Side-chain swaps in a minibinder against NPr

The starting design is a 63-residue minibinder that lays two helices against the phosphocarrier protein NPr from Pseudomonadota. All structures and binding effects described here come from computation, and none has been measured.

Target sequence: MTTAVLKIENIKGLHARASAKLVEVVERFDADATVRKDGETASGDSIMGLLMLAASIGTYIEVETRGPDAEPLLAAITALVADKFGEGD

Starting binder: PTRAQLRAMLASIDRDIGDVQRDLEQMRRAGLGAPSNPITGYLMRILKLLQAAQREVERLLAQ

Predicted starting complex, target first:
Amino acid sequence: MTTAVLKIENIKGLHARASAKLVEVVERFDADATVRKDGETASGDSIMGLLMLAASIGTYIEVETRGPDAEPLLAAITALVADKFGEGD
Amino acid sequence: PTRAQLRAMLASIDRDIGDVQRDLEQMRRAGLGAPSNPITGYLMRILKLLQAAQREVERLLAQ
Repeated sequence: MTTAVLKIENIKGLHARASAKLVEVVERFDADATVRKDGETASGDSIMGLLMLAASIGTYIEVETRGPDAEPLLAAITALVADKFGEGD
Repeated sequence: PTRAQLRAMLASIDRDIGDVQRDLEQMRRAGLGAPSNPITGYLMRILKLLQAAQREVERLLAQ
């Protein structure tokens, strides 16, 4: 089990396109991700679930990964969030 | 999710689909529209994921 607490730093937060990018990252690995915010939980393969978290700029999400590729998946998600989901601001 | 939440999700999805489609058109105009181009391929994968989410939210709203 690998986990990280990540700060949302893009202006729009975890909106539809950011959620799709997260799902696309998860799909590249033999692993699963669970994303949590304020007691709510979403699967990293569900755009609707991720949108329901309503994670805005300045808030934190907890990401847990499991499976054979759990470590590289967590690293990739961490990099995506740190890159502000590719949304230069 | 409530119907208000579903409508908000759909609005977000529709706006972002439009943005990705605009980016794909820019790639096409620049001669970089082939799916084998890494940026174009990535944008197409993102678009497909957004369109799937759009269809699911639309189905839920139609109930």

On the binder's first helix, M9 and I13 meet the target's L51, while D16 hydrogen-bonds to target H15 and the backbone of A16 and R17. The second helix runs across the target's A20, K21, V23 and E24, then on to I47 and M48. Each mutant is compared with the template, meaning the best design so far, and every swap is in the binder.

1. What does L49→F do, where a second-helix leucine rests against target A20, V23 and E24? The calculation strongly disfavors it. The ring keeps V23 and E24 and reaches E27 but leaves A20, suggesting that it cannot settle where leucine does.

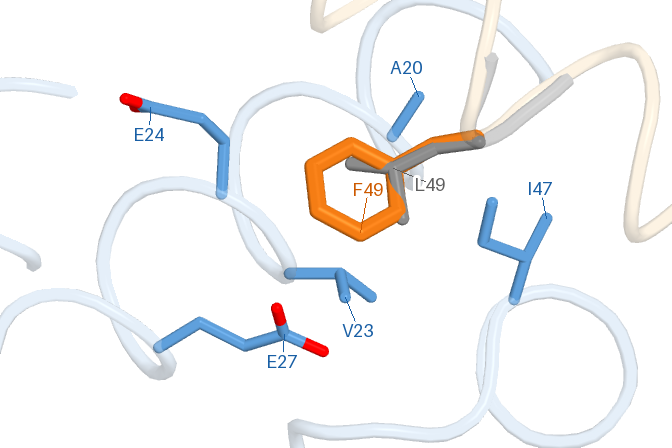
L49→F beside target A20, V23, E24, E27 and I47, with the old side chain gray, the new one orange and target residues blue. Here and below, any dashes link polar atoms that lie close in one sampled model; some don't hold up in repeat predictions, and the text doesn't count them.

2. How does I13→T fare, given that this first-helix isoleucine touches target A16 and L51? It brings a large predicted loss. Threonine reaches only A16, binder M9 also loses target L51, and binder D16 and V20 lose contacts with target A16 and R17, respectively. The smaller, polar side chain probably underfills a hydrophobic spot that steadies its neighbors.

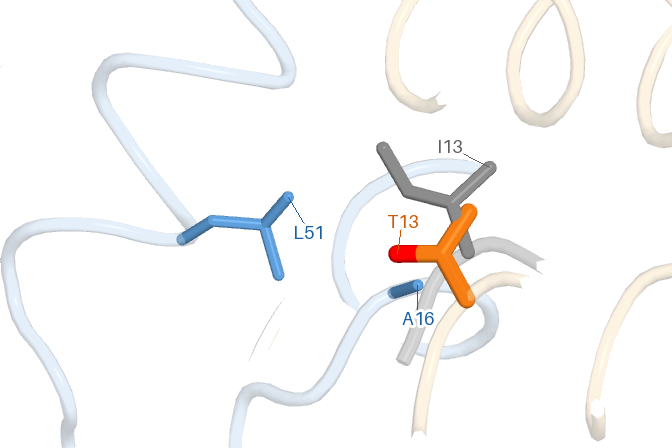
I13→T with target A16 and L51.

3. What follows from A53→D, at a second-helix alanine lying against target I47? The modelled interaction gets much weaker. The binder can no longer be placed reliably, so its contacts are unknown, but burying a charge beside isoleucine is a likely cost.

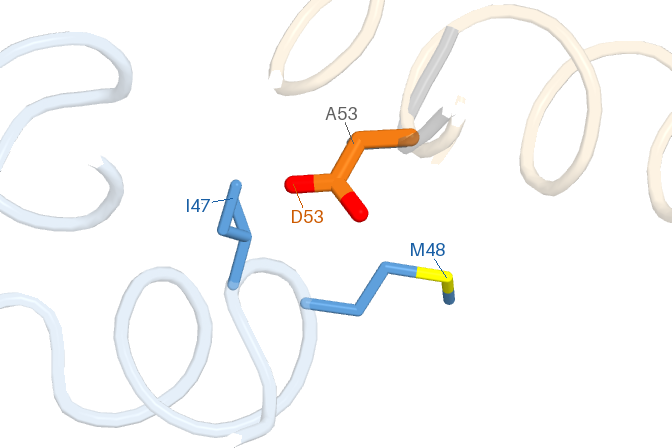
A53→D laid onto the earlier design's pose, with target I47 and M48.

4. Does M27→R matter, at a first-helix position with no lasting target contact? It is favored by the calculation and joins the template. Arginine makes no steady contact either, so the contacts do not explain the gain.

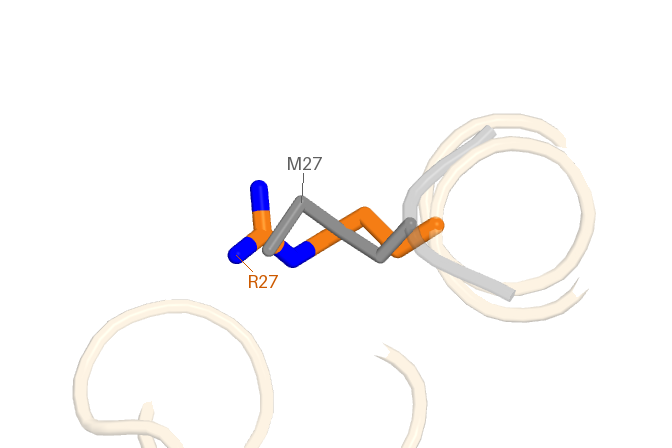
M27→R, with no target residue near enough to draw.

5. What happens with D16→N, where the aspartate lies against target A16 and R17 and hydrogen-bonds to H15 and the R17 backbone? The swap is predicted to destabilize the complex. Asparagine hydrogen-bonds to R17 but loses H15, and binder M9 and I13 lose some packing. A charged carboxylate, with both oxygens accepting hydrogen bonds, seems better suited to this cluster of donors.

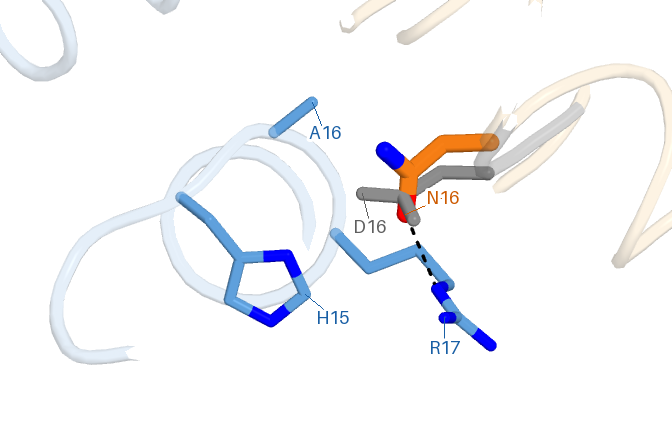
D16→N with target H15, A16 and R17.

6. And D23→E, at a first-helix aspartate with no regular partner on the target? This is a predicted gain, and it is carried forward. Glutamate forms a salt bridge with target R17, which plausibly accounts for the improvement, even though binder R45 now sits near the like charge of target R28.

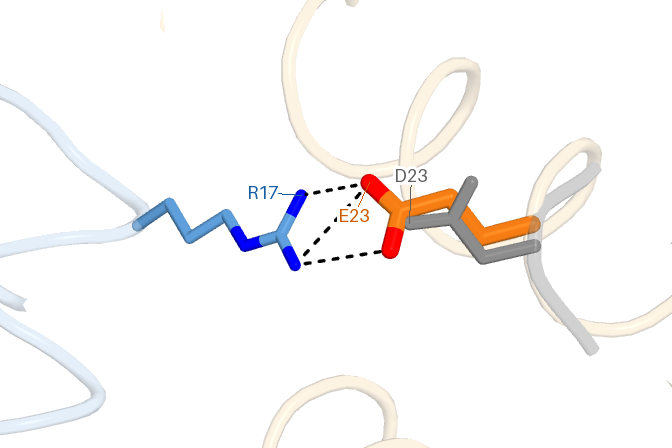
D23→E with target R17.

7. How does L49→W compare with the leucine that contacts target A20, V23 and E24? It is predicted to destabilize the complex greatly. Like phenylalanine, tryptophan gives up A20 and picks up E27, which suggests that aromatic bulk fits this site poorly.

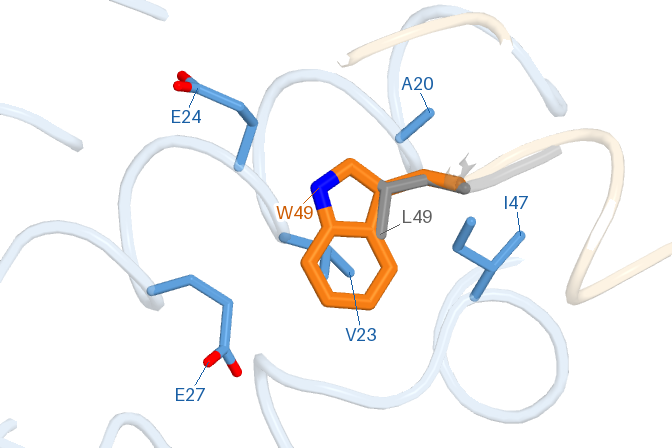
L49→W with target A20, V23, E24, E27 and I47.

8. What comes of V20→Y, where a first-helix valine leans on target R17? The modelled interaction gets weaker. Tyrosine still touches R17, and binder D16 and D19 gain salt bridges to it. However, the hydrogen bond to target H15 disappears, as does the packing of binder M9 and I13 on target M48 and A16, respectively. Accommodating the ring may unsettle the rest of the helix.

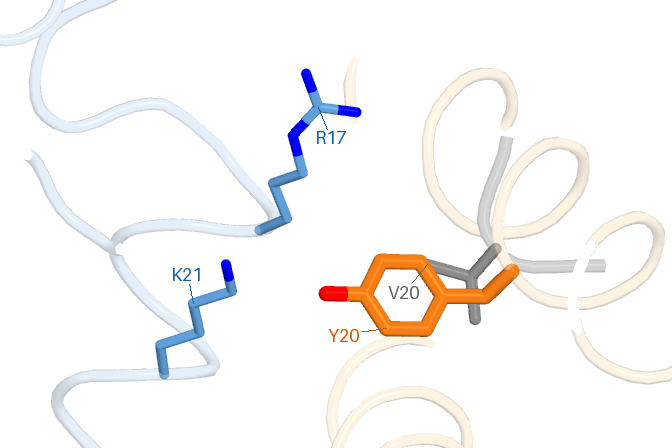
V20→Y with target R17 and K21.

9. What about R45→S/L49→M, when the arginine pairs with target E24 near R28 and the leucine touches target A20, V23 and E24? Together they give a large predicted loss. Serine has no steady contact, while methionine keeps leucine's partners and adds target I47. Binder I46 loses target E24, though binder D19 gains a salt bridge to target K12. The looser hold on E24 may be responsible, but neither swap is tested alone.

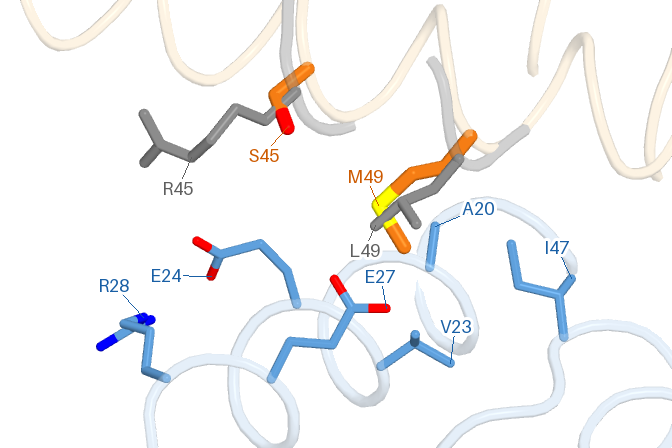
R45→S/L49→M with target A20, V23, E24, E27, R28 and I47.

10. What is the effect of S12→D/L43→N, where the serine only grazes target H15, A16 and L51, and the leucine grazes target R17? The pair is predicted to stabilize the complex, and both enter the template. D12 rests against H15 and hydrogen-bonds to the A16 backbone, N43 stays marginal, and binder R45 is no longer close to target R28. The new hydrogen bond is an appealing explanation, although the two contributions cannot be separated.

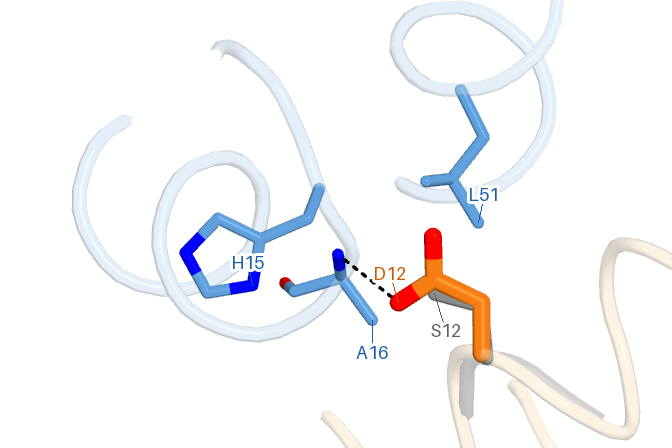
S12→D with target H15, A16 and L51.

11. How does the complex respond to I46→Y, at a second-helix isoleucine seated on target A20, K21 and E24? The swap is heavily disfavored by the calculation. Tyrosine lies against target R17 and A20, the binder shifts, and its Q5 and M9 lose contacts with the target's M48, L51 and M52 patch. The ring is probably too large for the original seat.

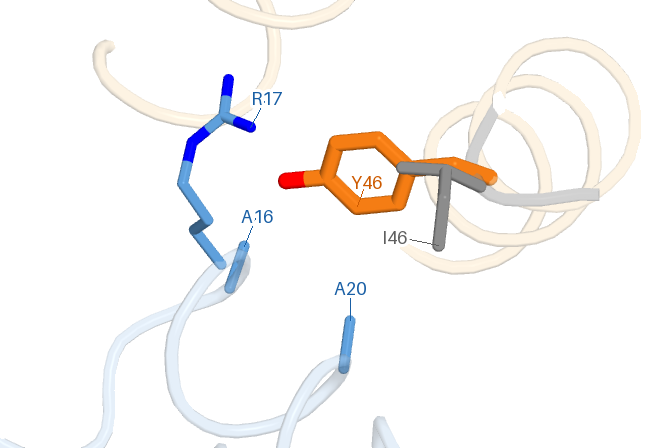
I46→Y with target A16, R17 and A20, the old binder laid onto the new pose.

12. What if E23→D shortens the glutamate that pairs with target R17? The modelled interaction is essentially unchanged, and the template keeps E23. Aspartate now makes the same salt bridge, which it lacked earlier, so in this template either acid appears to serve.

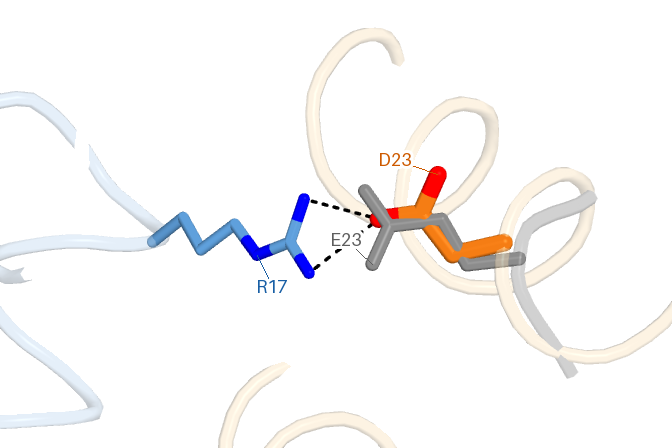
E23→D with target R17.

13. Where does M9→K/I46→P lead, with the methionine touching target M48, L51 and M52 and the isoleucine touching target A20, K21 and E24? The predicted loss is large. Both new residues keep those partners, and lysine adds a hydrogen bond to the L51 backbone. Binder R45 and L49 gain contacts with target E27, while binder P1, D12 and Y42 lose packing. Proline may distort the second helix, and lysine brings charge to a hydrophobic patch; either or both could be the cause.

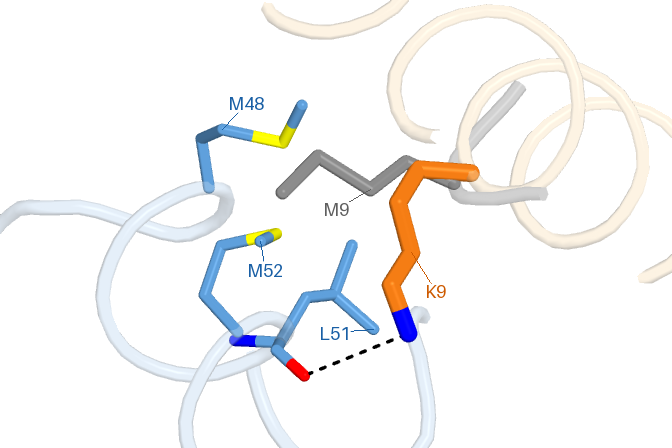
M9→K with target M48, L51 and M52.

14. What results from D12→Q/L50→W, when the aspartate engages target H15 and the A16 backbone and the leucine covers target A16 and A20? The calculation disfavors this mutant by a wide margin. No dependable binding arrangement emerges. Tryptophan may crowd the two alanines and glutamine may forfeit the aspartate's interactions, but their shares are unknown.

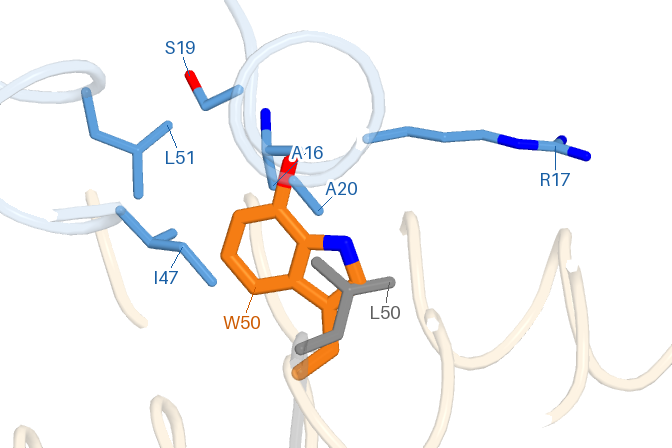
L50→W with target A16, R17, S19, A20, I47 and L51.

15. How does I13→W play out, replacing the isoleucine against target A16 and L51? The modelled interaction becomes far weaker. Tryptophan keeps both and adds target I47 and M48, but binder E56 and V57 lose M48, and binder D12 loses its packing against target H15. The ring seems to win contacts at its neighbors' expense.

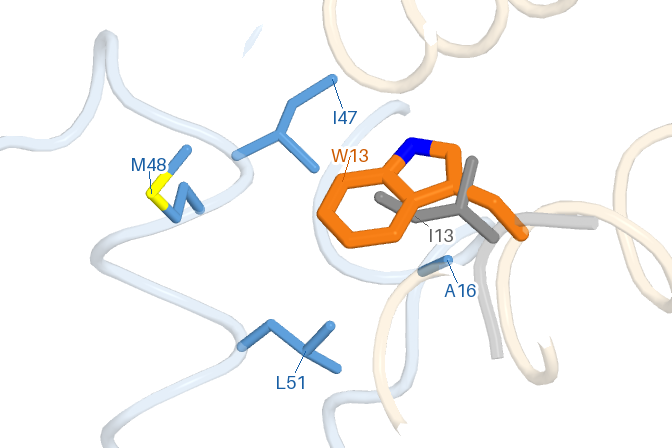
I13→W with target A16, I47, M48 and L51.

16. Does T2→S matter, at a loop threonine with no lasting target contact? The prediction stays about level, and the template retains T2. Serine also finds no steady partner, as might be expected outside the interface.

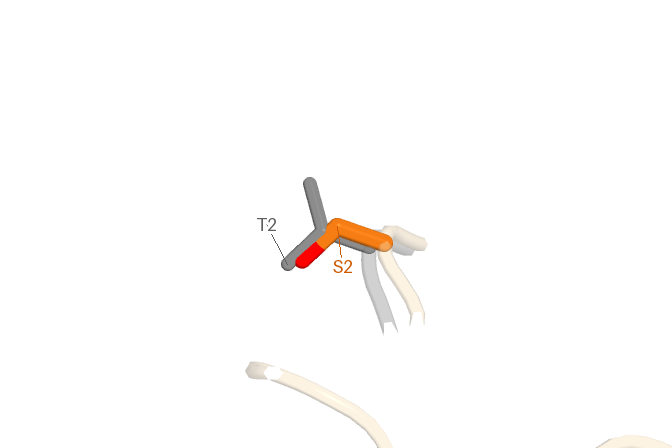
T2→S, with no target residue near enough to draw.

The best design overall is mutant 10, which carries S12→D/D23→E/M27→R/L43→N. It shows a large predicted gain over the start, and its interface is modelled with confidence.

Final binder: PTRAQLRAMLADIDRDIGDVQRELEQRRRAGLGAPSNPITGYNMRILKLLQAAQREVERLLAQ

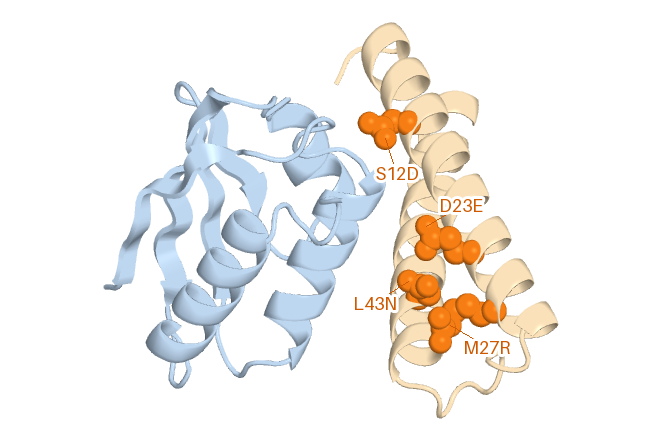
The final complex, with the target pale blue, the binder pale orange and the side chains that differ from the start as orange spheres.

Against NPr, the predictions favor a binder with a closely fitted, nonaromatic hydrophobic center. Binder M9 and I13 cover the target's A16, M48, L51 and M52, while binder I46, L49 and L50 surround target A20. A small A53 faces target I47, and binder E56, V57 and L60 line target M48.

Beside this center, the predictions favor acids along the first helix. Binder D12 and D16 meet target H15 and the backbone of A16 and R17, binder D19 pairs with target K12, and either acid at binder position 23 pairs with target R17. On the second helix, R45 supplies a positive partner for target E24.

The calculations argue against aromatic rings at binder positions 13, 20, 46 and 49, threonine at 13, asparagine at 16 and aspartate at 53. Lysine at 9, glutamine at 12, serine at 45, proline at 46, methionine at 49 and tryptophan at 50 are suspect, though tested only in pairs. Extra contacts from a bulky side chain tend not to be favored when they cost packing elsewhere.